# Side-chain swaps in a minibinder against CheW

The target is the chemotaxis protein CheW from Bacillota: MAEKQYVIFKLGNEEYGVDIMNVKEISEYKPSVKVPNTPKFVDGIINLRGDITPIINLKKRFNLEETEINSDTRIIVIHVKNRQVGFVVDEASQVLRLSEENIEQAPELIAGVDKKYITGVGKLKDRIVLLLNLEEVLSDDEKEKIQHIQQNI

The starting design is a 71-residue minibinder: NIYKEITKKVNKVYRAATKLRQDINAELKKDGSEEAIQLMYDVSEADLIIVGGLNKILDKLRELIAEEEAQ

Here is the predicted structure of the unmutated complex.
Amino acid sequence: MAEKQYVIFKLGNEEYGVDIMNVKEISEYKPSVKVPNTPKFVDGIINLRGDITPIINLKKRFNLEETEINSDTRIIVIHVKNRQVGFVVDEASQVLRLSEENIEQAPELIAGVDKKYITGVGKLKDRIVLLLNLEEVLSDDEKEKIQHIQQNI
Amino acid sequence: NIYKEITKKVNKVYRAATKLRQDINAELKKDGSEEAIQLMYDVSEADLIIVGGLNKILDKLRELIAEEEAQ
């Protein structure tokens, strides 16, 4: 019985999970440099050990209420094609092990036609965790715009 | 400045840890067994813990460098 491990992160009071195999690192927050003419949910770029890394504000992307940056704020860095992209989250301090029996398909109402990035719902004890594919959070057009930023260093 | 030199050393270890995870997981992927796949997950979790500790050191070093340059 295979288990997958998920990095658990928070947006507000809600818990989300991303497959750890897709996570390059979890960084403490650092201010980004703004880039003109980028989508509103792009906070900017940072130089992460020599790699220009676009920073995506997930709360803005999901139209959630924004909160202040604090000492719990983290950047989840994932691979997107040949590059890396960072996602700002309110907290990312836990890894949770889930087997297939703990993962259910997301209800149609939650996932919908336009939310392909929701891969399932993890249930463990009293916790419900919305499982995401962070690469799919970005549309194909948005991925191209972000690649353009990285290529025009 | 000593903080910049230490930063270079920590970043070298960071890059080595990332490379090691990638190399190990590439070999385990060729195996493809349930045991190999589970080990890939365990290696990834271990690397994130290691890199997380290195990031805390790097963040403190960045603060110390900024403080010195402001003087």

The site has a nonpolar patch, CheW's I20, M21, V23 and V95, flanked by Q5, D19 and R97 at one end and E25, E28, K30 and R49 at the other. The binder lays its second helix along this surface, with further contacts from its first. All structures and outcomes here are computed rather than measured, and real binding may differ.

## Y41->F

Binder Y41, in the second helix, lies against target K4, Q5, D19, I20 and M21 and hydrogen-bonds to D19. With phenylalanine there, the predicted effect is negative. The mutant cannot be placed reliably on CheW, but since only the hydroxyl is removed, the bond to D19 probably matters.

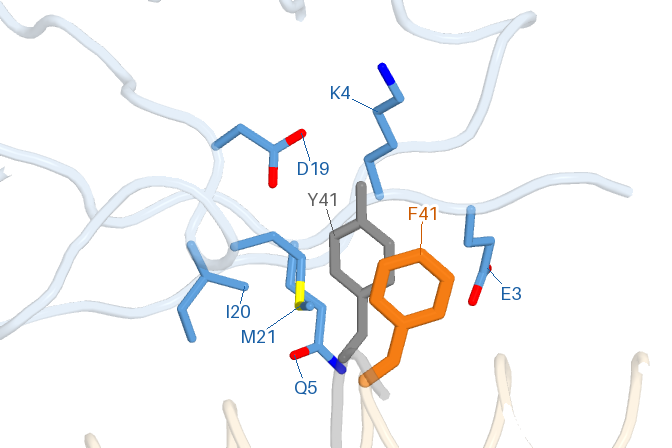
Y41->F beside target Q5, D19, I20 and M21, with the old side chain gray, the new one orange and target residues blue. Dashes in these pictures mark polar contacts in a single prediction; the text goes by what most predictions agree on, which may be fewer bonds.

## D59->R

Binder D59, late in the second helix, sits near the like charge of target E28. Swapping it for arginine leaves predicted affinity about the same. R59 rests against E28 and forms a salt bridge, so the contacts do not explain the lack of gain. D59 stays.

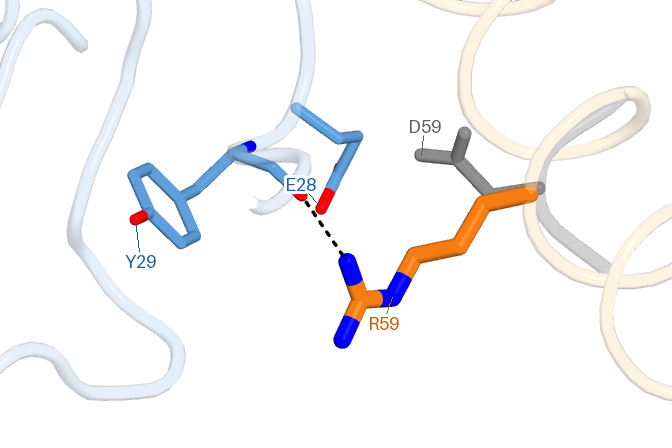
D59->R with target E28 and Y29.

## R62->E

One turn further on, binder R62 holds its positive charge close to target K30. The glutamate mutant is a far better predicted binder and becomes the working design. E62 forms salt bridges with target K30 and R49, which plausibly turns repulsion into attraction. Its neighbors gain too: binder V51 meets target E25, while target R49 acquires a backbone hydrogen bond with binder N55 and a salt bridge with binder D59.

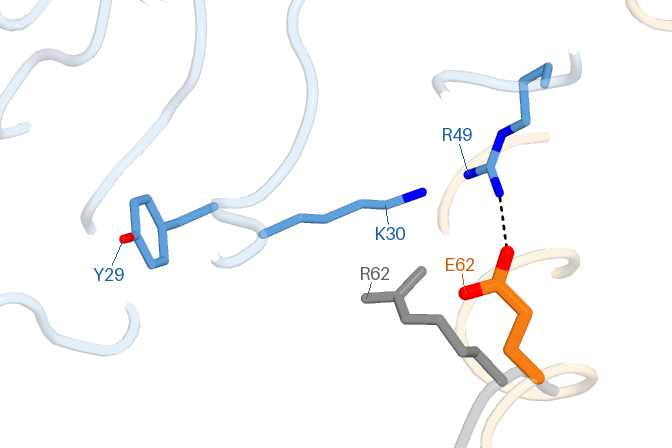
R62->E with target Y29, K30 and R49.

## Y41->L

Leucine replaces the binder tyrosine that bonds to target D19 and covers the surface around I20. Predicted affinity is much lower, and no dependable binding mode emerges. Leucine lacks both hydroxyl and ring, so the larger setback than with phenylalanine suggests that the flat aromatic face also contributes.

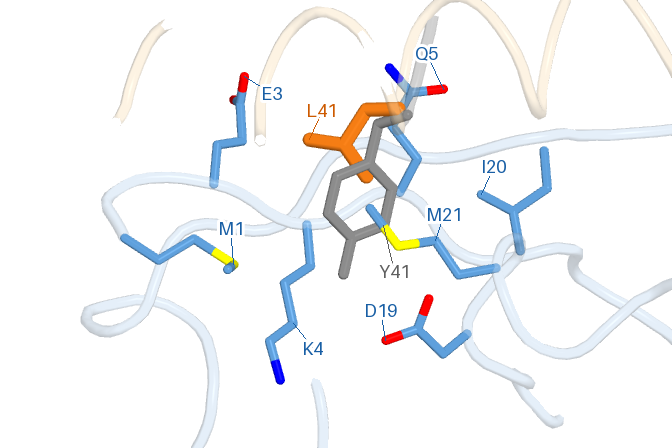
Y41->L laid onto the earlier design's pose, among target K4, Q5, D19, I20 and M21.

## M40->Y

Binder M40, in the second helix, leans on target M21. Tyrosine here has a strongly negative predicted effect. Y40 still touches M21 and adds a hydrogen bond to its backbone, and binder S44 gains contact with target I20. These contacts do not account for the loss, though the ring may be too bulky.

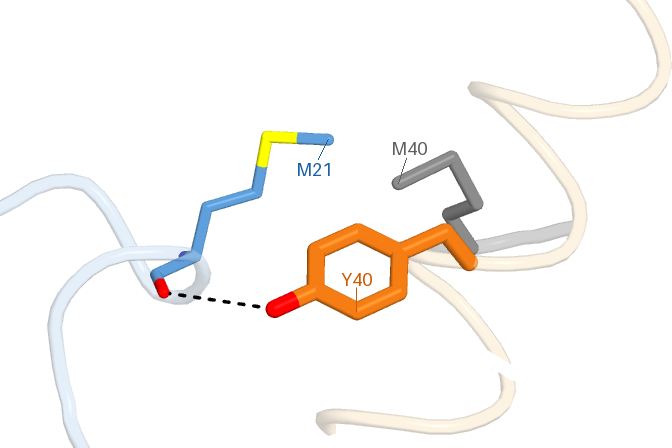
M40->Y next to target M21.

## M40->N

The same methionine on target M21 becomes a shorter, polar asparagine. The predicted effect is neutral, and the working design keeps M40. N40 also reaches M21, suggesting that this contact does not require a nonpolar side chain.

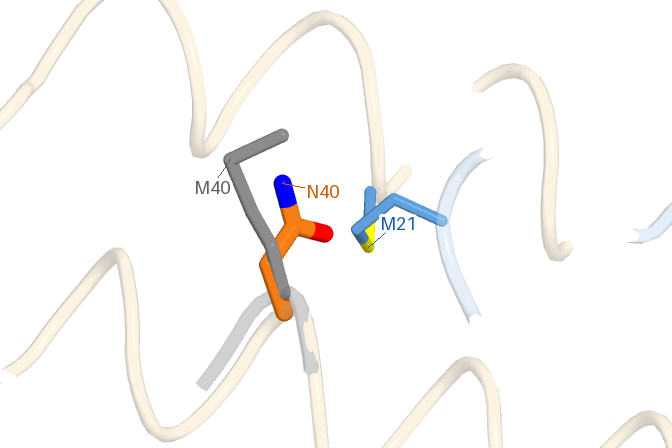
M40->N next to target M21.

## N55->H + E62->Q

In the second helix, binder N55 hydrogen-bonds to target E25 and R49, and binder E62 pairs with target K30 and R49. The double mutant is a much poorer predicted binder. H55 touches target S27 and bonds to R49 but not E25. Q62 has no lasting partner, and binder D59 loses its bridge to R49. A disrupted polar network is the likely cause, with each swap's share unknown.

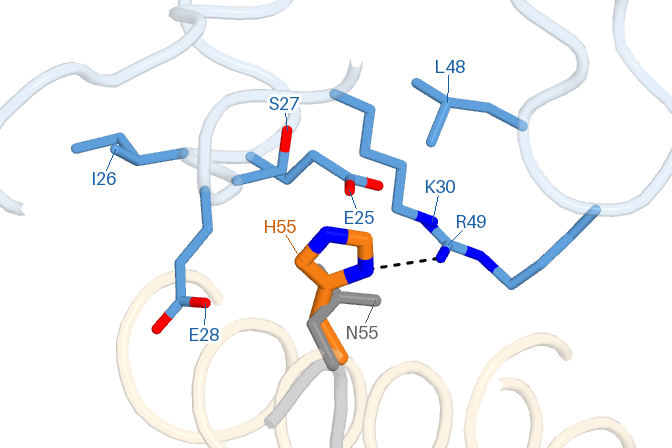
N55->H among target E25, S27 and R49.

## N55->Q

This swap adds a methylene to the binder amide that links target E25 and R49. Predicted affinity is lower. Q55 bonds only to E25, and the salt bridges from binder D59 and E62 disappear. Asparagine's shorter reach seems to keep this stretch of helix aligned with its charged partners.

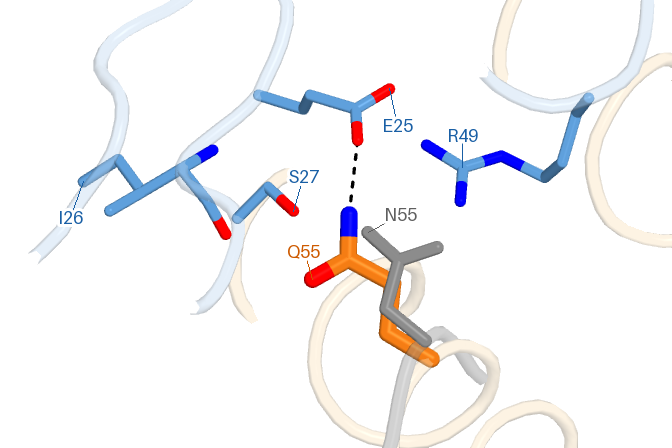
N55->Q with target E25, I26, S27 and R49.

## D42->G + L58->K

Binder D42 hydrogen-bonds to target Q5 and pairs with target R97, while binder L58, further along the same helix, lies against target R49. Together the swaps have a strongly negative predicted effect, and the complex becomes uncertain. Glycine removes the carboxylate and may loosen the helix, and lysine brings positive charge toward R49. Either could be responsible.

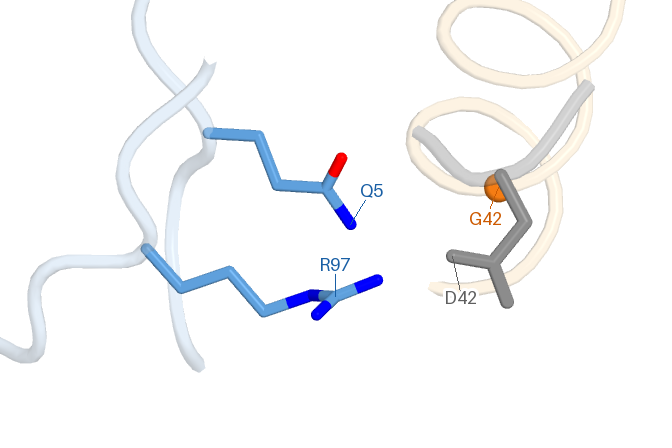
D42->G with target Q5 and R97.

## N55->D

Binder N55, between target E25 and R49, becomes an acid of nearly the same shape. The result is a far poorer predicted binder. D55 forms a salt bridge with R49 and a hydrogen bond to target S27, but sets its negative charge beside E25. Binder Y14 no longer rests on E25, and binder E62 loses R49. The position apparently needs to donate a hydrogen bond as well as accept one, which a carboxylate cannot do.

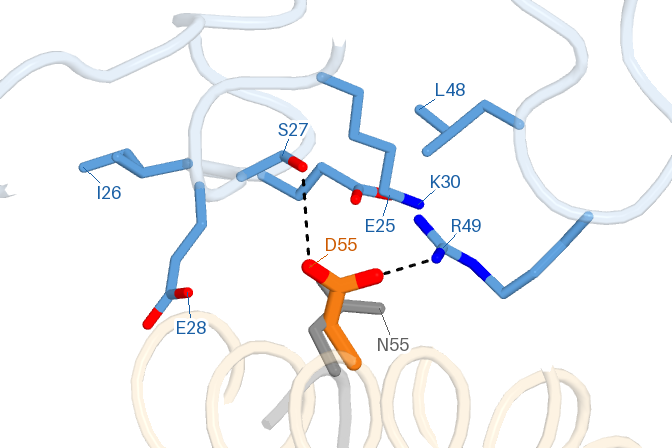
N55->D among target E25, S27 and R49.

## Y14->V + E45->M

Binder Y14, in the first helix, bonds to target E25 and lies against both it and R49. Binder E45, in the second, touches target I20 and V95 and pairs with R97. Predicted affinity is far lower after these swaps, and the mutant's placement is unreliable. Valine probably cannot span the gap, and methionine cannot form a salt bridge, but their effects are not separable.

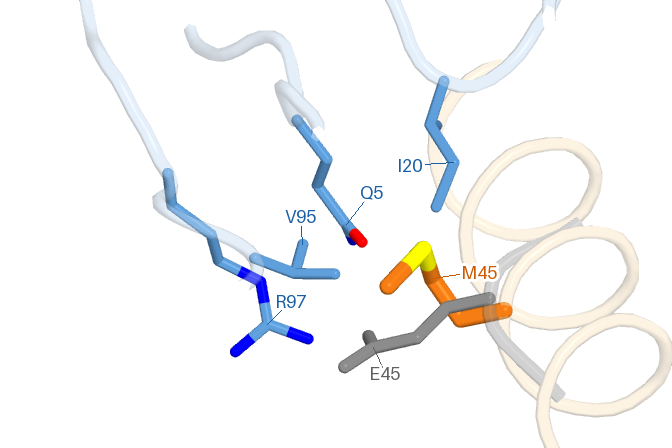
E45->M laid onto the earlier design's pose, with target Q5, I20, V95 and R97.

## T18->Y + M40->Q

Binder T18, in the first helix, only grazes target K24, and binder M40 rests on target M21. The predicted effect is positive, and both swaps enter the working design. Y18 lies against K24, while Q40 preserves the M21 contact. An aromatic ring suits the hydrocarbon stem of a lysine and may explain the gain, although neither swap is tested alone.

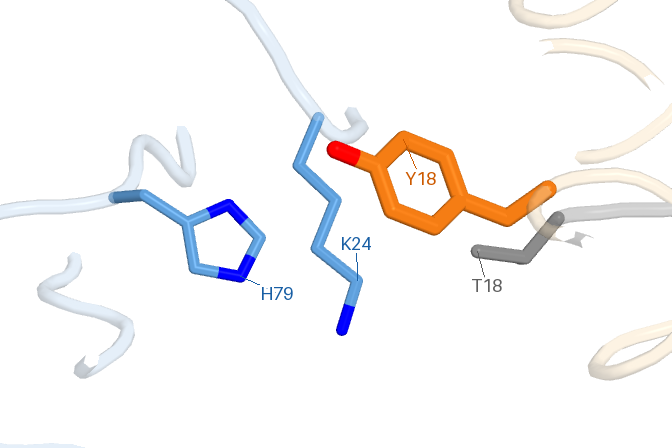
T18->Y with target K24 and H79.

## T7->Y

Binder T7, early in the first helix, has no consistent contact with CheW. Tyrosine gives a better predicted binder and is carried forward. Y7 just brushes target R49, too lightly to explain the improvement with any confidence.

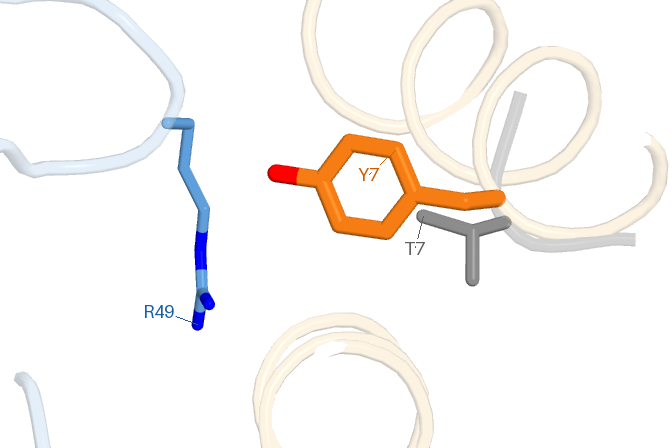
T7->Y near target R49.

## R21->L

From the first helix, binder R21 hydrogen-bonds to the backbone of target I20, V23 and K24. With leucine, predicted affinity is much lower. L21 finds no steady partner. Binder S44 and N55 gain some packing, but binder Y14, D42 and N55 each lose an interaction. Arginine's long reach and hydrogen-bond donors likely fasten this helix to the target's main chain.

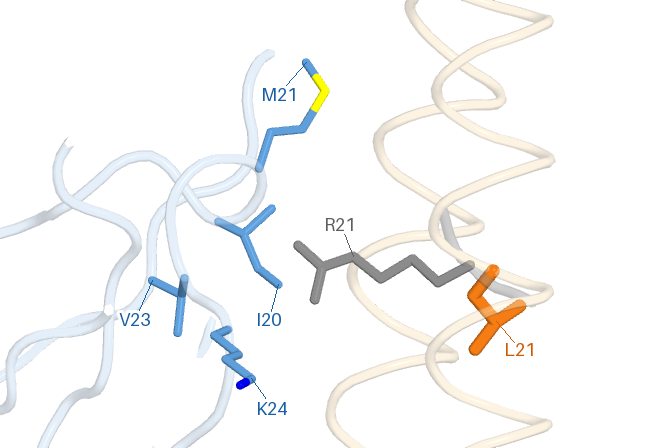
R21->L with target I20, M21, V23 and K24.

## N11->W + Q40->F

Binder N11, in the first helix, lightly touches target R49, and binder Q40 sits on target M21. The predicted effect of the pair is strongly negative. W11 bonds to the R49 backbone and F40 stays on M21, but binder R15, R21 and Q38 lose their bonds to the backbone of target R49, K24 and E3, respectively. The large rings may displace neighboring contacts. That would fit M40->Y, though W11 could also be responsible.

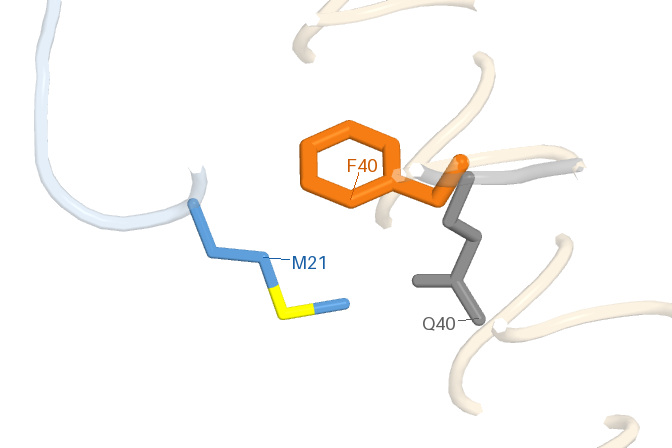
Q40->F next to target M21.

## R21->W

Tryptophan replaces the binder arginine that holds the backbone of target I20, V23 and K24. This mutant is a poorer predicted binder, so R21 stays. W21 lies against target H79 instead, and binder L48 shifts from target V23 to I26. The new packing may partly offset the missing hydrogen bonds, which would explain a smaller loss than with leucine.

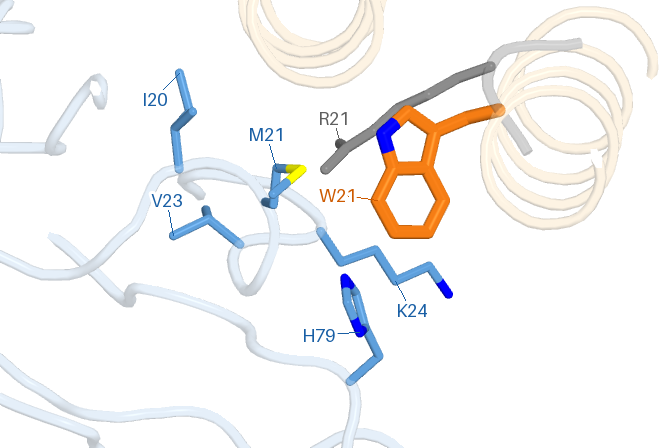
R21->W with target I20, V23, K24 and H79.

## The final design

The best design carries T7->Y + T18->Y + M40->Q + R62->E: NIYKEIYKKVNKVYRAAYKLRQDINAELKKDGSEEAIQLQYDVSEADLIIVGGLNKILDKLEELIAEEEAQ

It is a far better predicted binder than the start, with a confidently modelled interface.

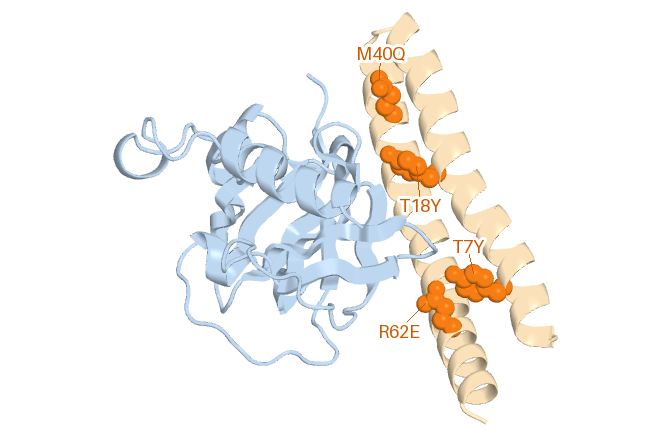
The final complex, with CheW pale blue, the binder pale orange and the side chains that differ from the start as orange spheres.

## What CheW asks of a binder

Near target K30 and R49, the predictions favor an acid at binder position 62, the swap with the clearest benefit. In the final model, binder E62 pairs with R49, and binder D59 with both residues. Beside them, binder position 55 prefers asparagine, a short, neutral amide that links target E25 and R49.

Around target I20, the predictions favor binder Y41, with both ring and hydroxyl, and binder R21, which bonds to the target's backbone. Binder Y14, D42, E45 and L58 also appear worth keeping, though they are changed only in pairs. Tyrosine is favored at binder position 7 and, together with Q40, at position 18, where it lies against target K24 and H79.

The predictions disfavor arginine at binder position 62, an acid or longer amide at 55, nonpolar replacements at 21 and, apparently, aromatic bulk at 40. An added contact is not enough in itself, since several mutants gain a salt bridge or hydrogen bond without any rise in predicted affinity.